# Nanobody mutations against a methylated-DNA–protein-cysteine methyltransferase

The target was a methylated-DNA–protein-cysteine methyltransferase from Alcaligenaceae, or possibly one domain of it. Its site comprised two neighboring helical patches and the surrounding loops.

Target sequence: MTASATPLRLRVVDTPLGPMRLQAEGGALTGAWFLDQADCPPMPPDTVASADPLLDRAALELAEYFAARRREFSLPMAPRGTPFQRRVWDALRDIPFGNLESYGALSTRCAQPAAVRAVAQAVGRNPISIFIPCHRIIGSNSALTGFGGGLHRKQALLALEGHTYVTASPDAKRVKQDSGQGTLW

Starting nanobody (VHH), 120 residues: QVQLQESGGGLVQPGGSLRLSCTASESISDFFFVGWYRQISGKERELVARILSDLDVEDYSDSVKGRFTITRDNTKNTVYLQMNSLKRGDTAVYYCNAFRIRGSSTSNIWGQGTQVTVSS

Here is the predicted structure of the unmutated complex.
């Protein structure tokens, strides 16, 4: 039995919403978490912070996103998960900046219209926050629902993208806006 | 609770200029963003310009780039919108907006609005 693992490459970057861990393996980003996110992995003791061109680019693109200079990420991403989870995460990547989508609509796009609860769980397990835009998924009647990084961050990310929520609670509803960036119909 | 008060709206001819002010009841230096939206009659509010405060960068809608300039004075807790080369399509109620995050607590705060009318 052989265990062959590409060494994890990690970087903690500051963002306006708090520090984030960025993670790469091989030639792709495999993780992005706010440090206080429940599913953020523990720091491995052998990780060495060093120059890394992929993590340099990820940090730059993230900073450009928060500066409203970037609406699409150009990084290779390889989130680890089941084939079902990866299908859901690929579908999330198709939701443009400034757009929102319901869990039901996402389930239909994933060819799983009867499995909305399983799709929602896969959305919640997104290992690459922001770069895979799970914050753009909302509940019925535009309910804010949940976000692994906390609803205060989901509210802020959606506000950056042109959508107003008055509170950061699960049942909060979107205030209707015409931002010129597209809205759910 | 933070309050925002807009001023400086009015009636102006096409090609004219106006300067809007928004004064906050508290410091604006630590807001996630602060800026201006507008609501054209019969339409939803839309972004005009904002300052992303942690980054101190300006974000403009395409329709106002090159004509409007947003600035702030943290010592006066005030954000300004200089509006030049005004067009009839700029007629709207202009709202000041600020989004604050402190730990896990958020506030999304709106002023009551000021009318800008561009008419010959």
């Amino acid at each position: 039995m052989t265990a062959s693992a590409t060494p994890l490459r990690l970087r903690v970057v500051d963002t306006p919403l708090g520090p984030m861990r960025l993670q790469a393996e091989g030639g792709a980003l495999t993780g992005a978490w706010f440090l206080d996110q429940a599913d953020c992995p523990p720091m491995p003791p052998d990780t060495v912070a060093s120059a890394d061109p992929l993590l340099d680019r990820a940090a730059l693109e993230l900073a450009e996103y928060f500066a409203a200079r970037r609406r699409e990420f150009s990084l290779p991403m390889a989130p680890r998960g089941t084939p079902f989870q990866r299908r859901v995460w690929d579908a999330l990547r198709d939701i443009p900046f400034g757009n929102l989508e319901s869990y039901g609509a996402l389930s239909t796009r994933c060819a799983q219209p009867a499995a909305v609860r399983a799709v929602a769980q896969a959305v919640g397990r997104n290992p690459i926050s922001i770069f895979i835009p799970c914050h753009r998924i909302i509940g019925s009647n535009s309910a804010l629902t949940g976000f692994g990084g906390g609803l205060h961050r989901k509210q802020a990310l959606l506000a950056l993208e042109g959508h107003t929520y008055v509170t950061a609670s699960p049942d909060a509803k979107r205030v209707k806006q015409d931002s010129g960036q597209g809205t759910l119909w | 609770q933070v309050q925002l008060q807009e001023s400086g709206g009015g009636l102006v001819q096409p090609g004219g200029s106006l300067r809007l002010s928004c004064t906050a009841s508290e410091s604006i230096s630590d807001f996630f963003f602060v800026g201006w939206y507008r609501q054209i009659s019969g339409k939803e509010r839309e972004l005009v310009a904002r300052i992303l405060s942690d980054l101190d960068v300006e974000d403009y809608s395409d329709s106002v780039k090159g004509r409007f300039t947003i600035t702030r004075d943290n010592t006066k807790n005030t954000v300004y919108l200089q509006m030049n080369s005004l067009k009839r399509g700029d007629t709207a109620v202009y709202y000041c907006n600020a989004f604050r995050i402190r730990g896990s607590s958020t506030s999304n705060i709106w002023g009551q609005g000021t009318q800008v009318t561009v008419s010959s």

Numbering ran sequentially along each chain rather than following an antibody scheme, and all mutations were in the binder. Structures and binding outcomes alike were computed, not measured.

## Round 1: L55->Y

In CDR2, L55 lay against target P16, F66 and A67. The predictions read L55->Y as a gain for binding, and it became the running best. Tyrosine kept those contacts and added target A63, suggesting that its longer, aromatic side chain covered this nonpolar patch more fully.

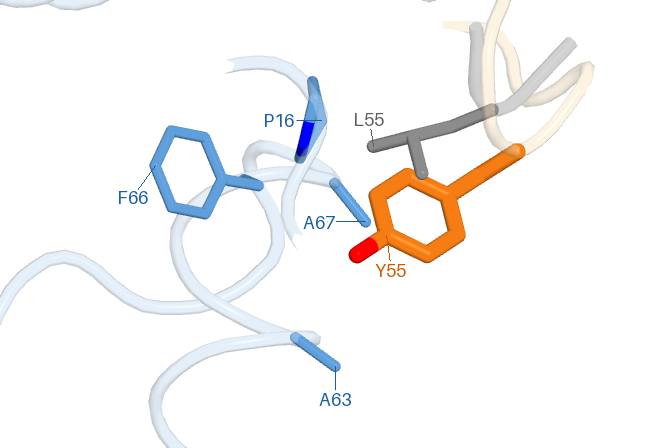
L55->Y beside target P16, A63, F66 and A67, with the old side chain gray, the new one orange and target residues blue. Only one of the repeated predictions is pictured each time, with dashes for its possible hydrogen bonds; the description keeps to bonds found in a majority of the models.

## Round 2: D59->V/F99->N/S104->N

D59 in CDR2 touched target A68. In CDR3, F99 met target Q155, A156, A159 and W185, and S104 met H152. The variant showed a large loss in predicted affinity and was dropped. It could not be placed reliably on the target. Replacing the broad F99 ring with a small amide was a plausible cause, though not an isolated one.

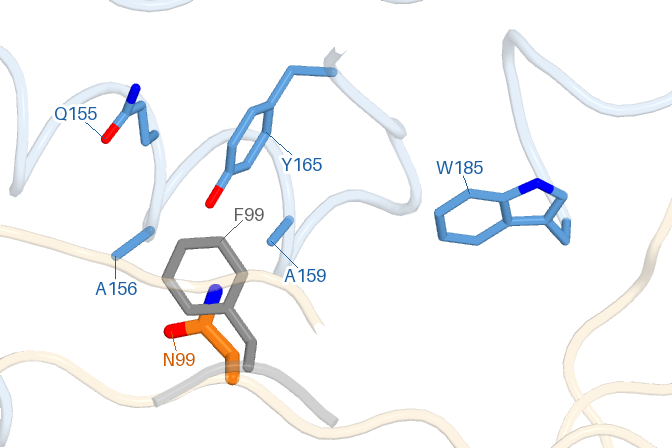
F99->N with target Q155, A156, A159, Y165 and W185.

## Round 3: L52->I/D54->I/Y55->G

Within CDR2, L52 contacted target A67 and A68, D54 touched P16, and Y55 covered its nonpolar patch. The combination was predicted to strongly disfavor complex formation and was discarded. The binder shifted, with I52 keeping both alanines and I54 adding target F66 and A67, while G55 held no consistent contact. The new contacts probably could not replace the tyrosine ring.

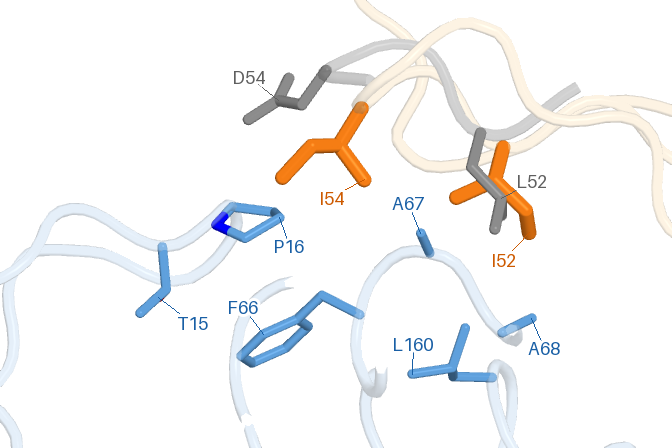
L52->I/D54->I with target T15, P16, F66, A67, A68 and L160.

## Round 4: F33->M/D59->S

F33 in CDR1 rested on target A159, and D59 on A68. Modelling placed the pair far below the running best, which stood. M33 and L52 both reached target L160, but S59 only grazed A68 and binder F32 lost target F66. Flexible methionine may have supported the neighboring F32 less well than a ring did.

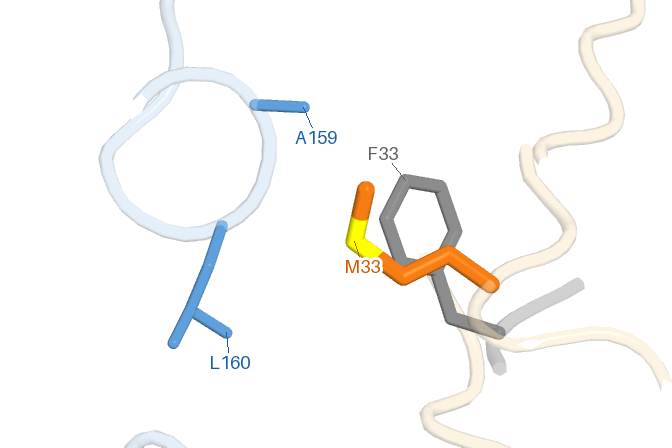
F33->M with target A159 and L160.

## Round 5: Y55->F/V57->S/D59->N

Y55 spanned target P16, A63, F66 and A67, while nearby V57 touched A67 and D59 touched A68. Binding was expected to fall, and the variant was set aside. S57 gained a hydrogen bond to the target A67 backbone and N59 kept A68, but F55 lost A63. The missing tyrosine hydroxyl or the lost aspartate charge could have been responsible.

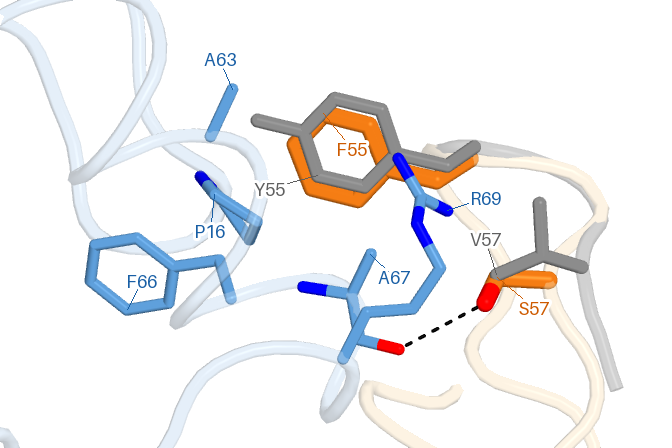
Y55->F/V57->S with target P16, A63, F66, A67 and R69.

## Round 6: L52->I/V57->S

L52 sat against target A67 and A68, and V57 against A67. The pair made predicted binding stronger and was carried forward. In a shifted pose, I52 retained both alanines, S57 hydrogen-bonded to the A67 backbone, and binder I101 reached target L17. A small hydroxyl seemed to suit that exposed backbone. Both mutations had appeared in rejected variants, where their companions may have masked a benefit.

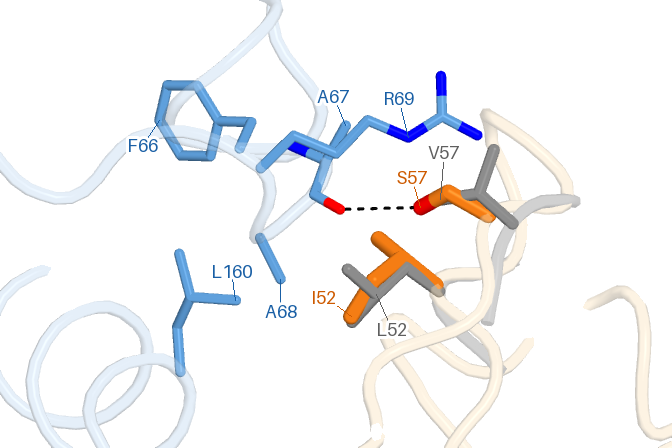
L52->I/V57->S with target F66, A67, A68, R69 and L160.

## Round 7: R50->V/D54->Y/G103->H

R50 in CDR2 hydrogen-bonded to the backbone of target A159 and L160 and lay against L160. D54 touched target P16, and G103 in CDR3 brushed H152. The predictions indicated a large loss for binding, and the variant was rejected. No dependable pose emerged. Valine could not supply arginine's hydrogen bonds, and the two bulkier replacements may have added crowding.

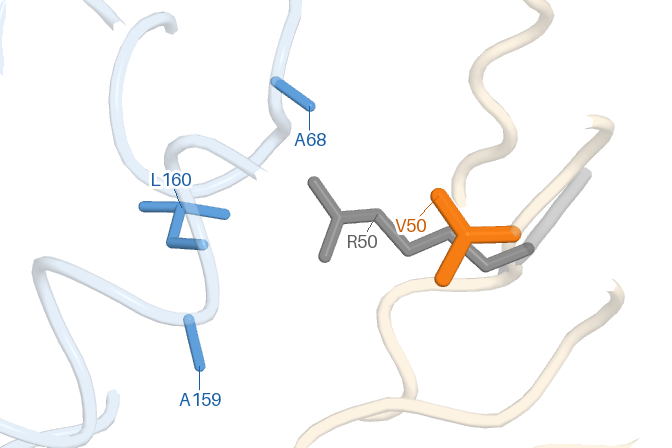
R50->V with target A68, A159 and L160.

## Round 8: F32->V/S57->T/N108->L

F32 in CDR1 bridged target P16, F66, A156 and L160. S57 hydrogen-bonded to the target A67 backbone, and N108 in CDR3 to that of T164. Computed affinity dropped sharply, so the running best remained. The binder's position became uncertain. Valine was probably too short to bridge the two helices, and leucine's side chain could not form hydrogen bonds.

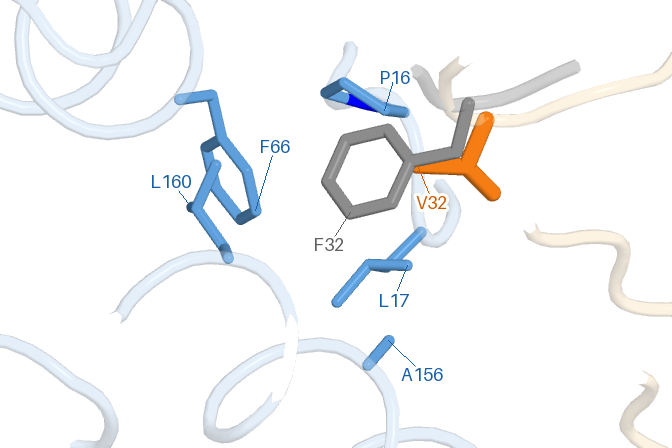
F32->V with target P16, L17, F66, A156 and L160.

## Round 9: R50->G/S57->W/T106->S

R50 and S57 made their hydrogen bonds to the target backbone, while T106 in CDR3 touched target H152 and hydrogen-bonded to Q155. In the model, these mutations heavily disfavored complex formation and were not kept. No credible pose was found. Losing arginine and putting a bulky tryptophan in serine's place may each have disrupted the fit.

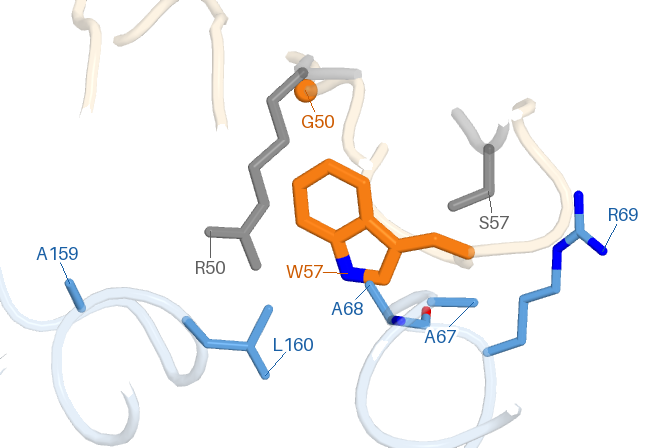
R50->G/S57->W overlaid on the earlier design's pose, with target A67, A68, R69, A159 and L160.

## Round 10: R50->M/N108->Y

R50 engaged the backbone of target A159 and L160, and N108 that of T164. The prediction put this pair far below the running best, and it was dropped. Its placement was again unreliable. Methionine offered length without hydrogen-bond donors, so all three R50 replacements were consistent with a need for arginine's polar tip, although none was tested alone.

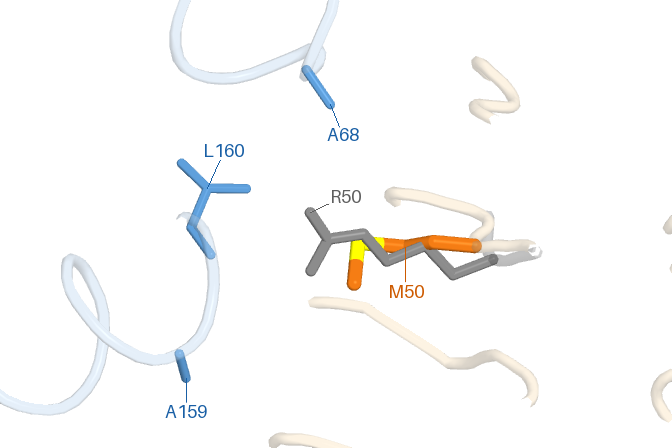
R50->M overlaid on the earlier design's pose, with target A68, A159 and L160.

## Round 11: I52->L/T106->I

I52 touched target A67 and A68, while T106 met H152 and hydrogen-bonded to Q155. The model expected binding to fall, leaving the running best unchanged. L52 kept only A68, and I106 touched both former partners without the hydrogen bond. Either the altered branching at 52 or the lost hydroxyl at 106 could have explained the decline.

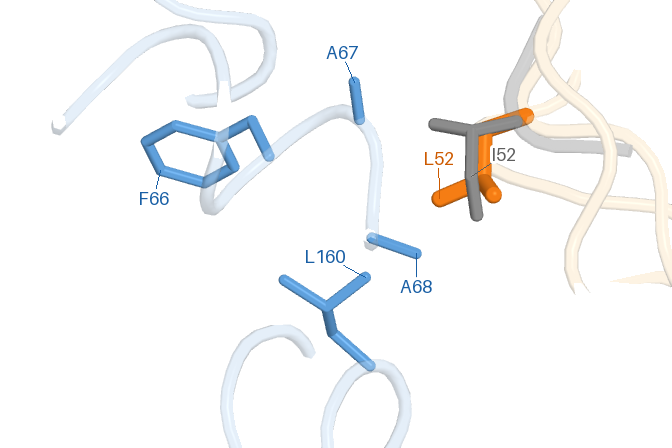
I52->L with target F66, A67, A68 and L160.

## Round 12: Y55->L/S57->Y/F99->Y

Y55 covered its four target residues, S57 bonded to the A67 backbone, and F99 lay across target Q155, A156 and A159. The mutations made predicted binding much weaker and were discarded. L55 retained only A67, Y57 traded the hydrogen bond for contact with A67 and R69, and Y99 lost Q155. Binder I101 also left target L17, suggesting a looser fit across both loops.

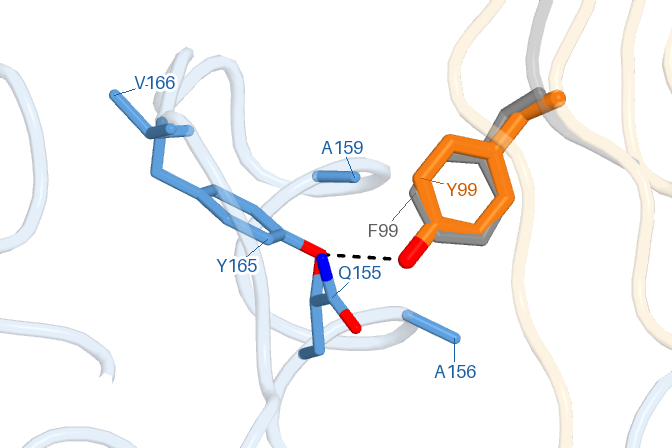
F99->Y with target Q155, A156, A159, Y165 and V166.

## Round 13: F33->W/D54->N/S104->I

F33, D54 and S104 touched target A159, P16 and H152, respectively. The set amounted to a large predicted loss for binding and was rejected. W33 added target L160, I104 kept H152, and S57 gained a hydrogen bond to R69, but N54 nearly left P16. Binder F32 lost target A156 and binder F99 lost Q155, so the larger tryptophan may have displaced its aromatic neighbors.

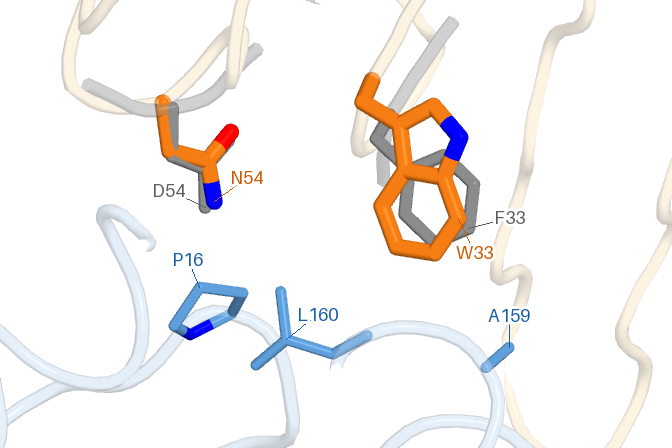
F33->W/D54->N with target P16, A159 and L160.

## Round 14: F33->Y/F99->I/G103->V

F33 and F99 shared target A159, F99 also met Q155 and A156, and G103 skimmed H152. The variant suffered a steep loss in modelled affinity and was not retained. No trustworthy pose was obtained. Altering both rings probably spoiled their fit against the helix, although valine could also have strained CDR3.

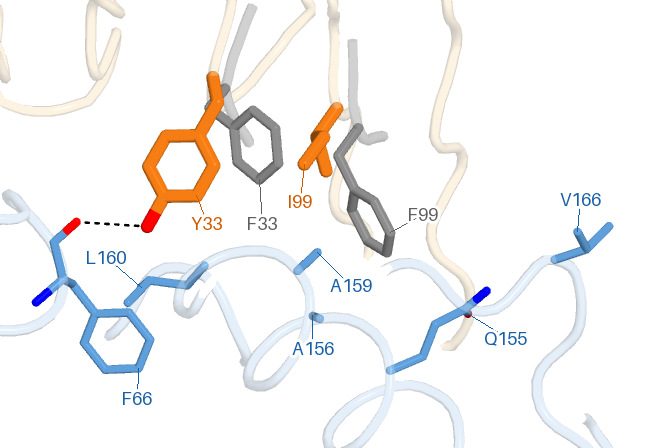
F33->Y/F99->I with target F66, Q155, A156, A159, L160 and V166.

## Round 15: Y55->D

Y55 lay over target P16, A63, F66 and A67. This single mutation was predicted to strongly disfavor complex formation and was dropped. The binder no longer had a well-defined position. A short, charged side chain presumably could neither cover the nonpolar patch nor shed water cheaply there.

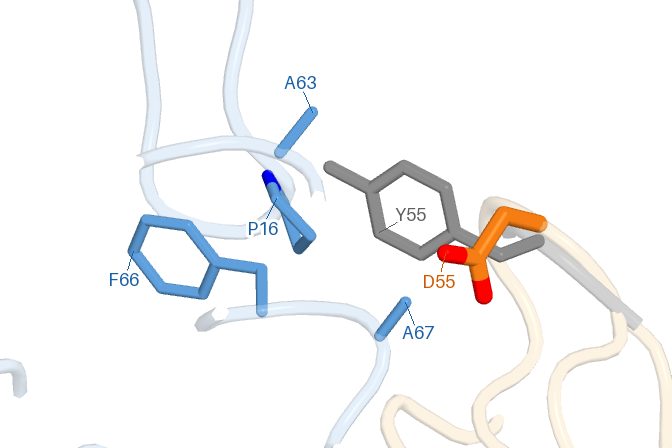
Y55->D overlaid on the earlier design's pose, with target P16, A63, F66 and A67.

## Round 16: F32->V/S104->T/T106->S

F32 bridged target P16, F66, A156 and L160, S104 and T106 touched H152, and T106 bonded to Q155. The computation placed the variant far below the running best, which was retained. The binder moved, none of the new residues held a stable contact, and binder I52, F99 and I101 each lost a partner. As in round 8, shrinking F32 was a likely but unisolated cause.

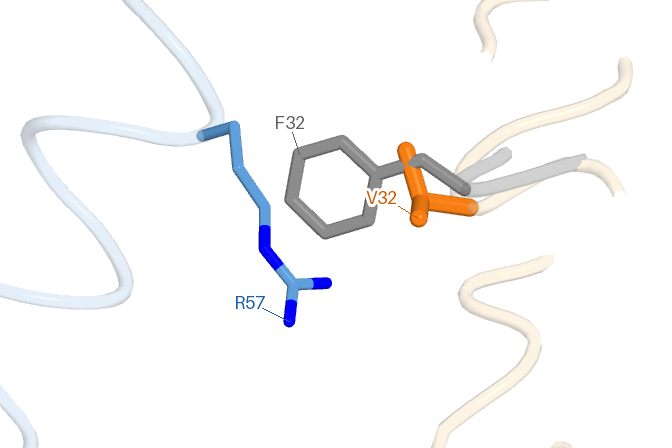
F32->V with the old binder overlaid on the new pose, beside target R57.

## Round 17: S53->I/I101->V/S104->K

S53 in CDR2 had no persistent target contact. In CDR3, I101 touched target L17 and A156, and S104 touched H152. Binding was expected to rise, and the variant became the running best. I53 still made no lasting contact, V101 kept only L17, and K104 stayed against H152. These contacts did not explain the gain.

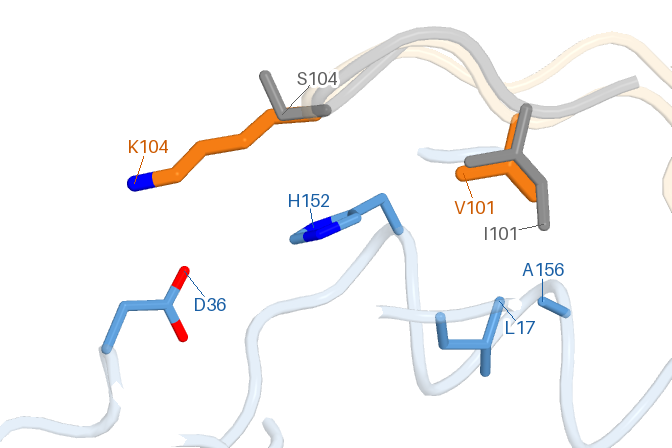
I101->V/S104->K with target L17, D36, H152 and A156.

## Final design and target preferences

The best design carried L52->I/S53->I/L55->Y/V57->S/I101->V/S104->K. Its predicted binding was far better than the start's, with a confidently modelled interface.

Final sequence: QVQLQESGGGLVQPGGSLRLSCTASESISDFFFVGWYRQISGKERELVARIIIDYDSEDYSDSVKGRFTITRDNTKNTVYLQMNSLKRGDTAVYYCNAFRVRGKSTSNIWGQGTQVTVSS

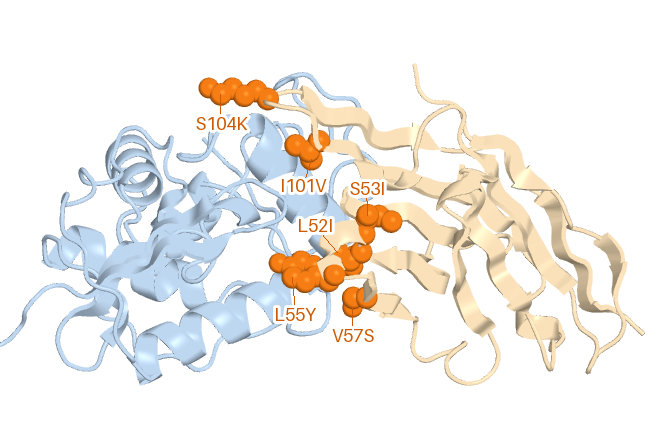
The final complex, with the target pale blue, the binder pale orange and side chains differing from the start as orange spheres.

The predictions favored aromatic coverage of the target's nonpolar surface. Binder Y55 over target P16, A63, F66 and A67 had the clearest support, since only that position was mutated alone. Binder F32 bridged the two helices, while F33 and F99 lay against the helix bearing target A159.

Around this core, the predictions favored hydrogen bonds from binder R50, S57 and N108 to the backbone of target L160, A67 and T164, respectively, and from binder T106 to target Q155. Compact nonpolar side chains suited binder 52, beside target A67 and A68, and binder 101, beside target L17. Lysine was accommodated at binder 104.

The predictions argued against aspartate at binder 55 and, less directly, against shrinking that residue, replacing any of the three phenylalanines, removing R50 or putting a large ring at 57. Added contacts generally did not compensate when the aromatic core lost its own.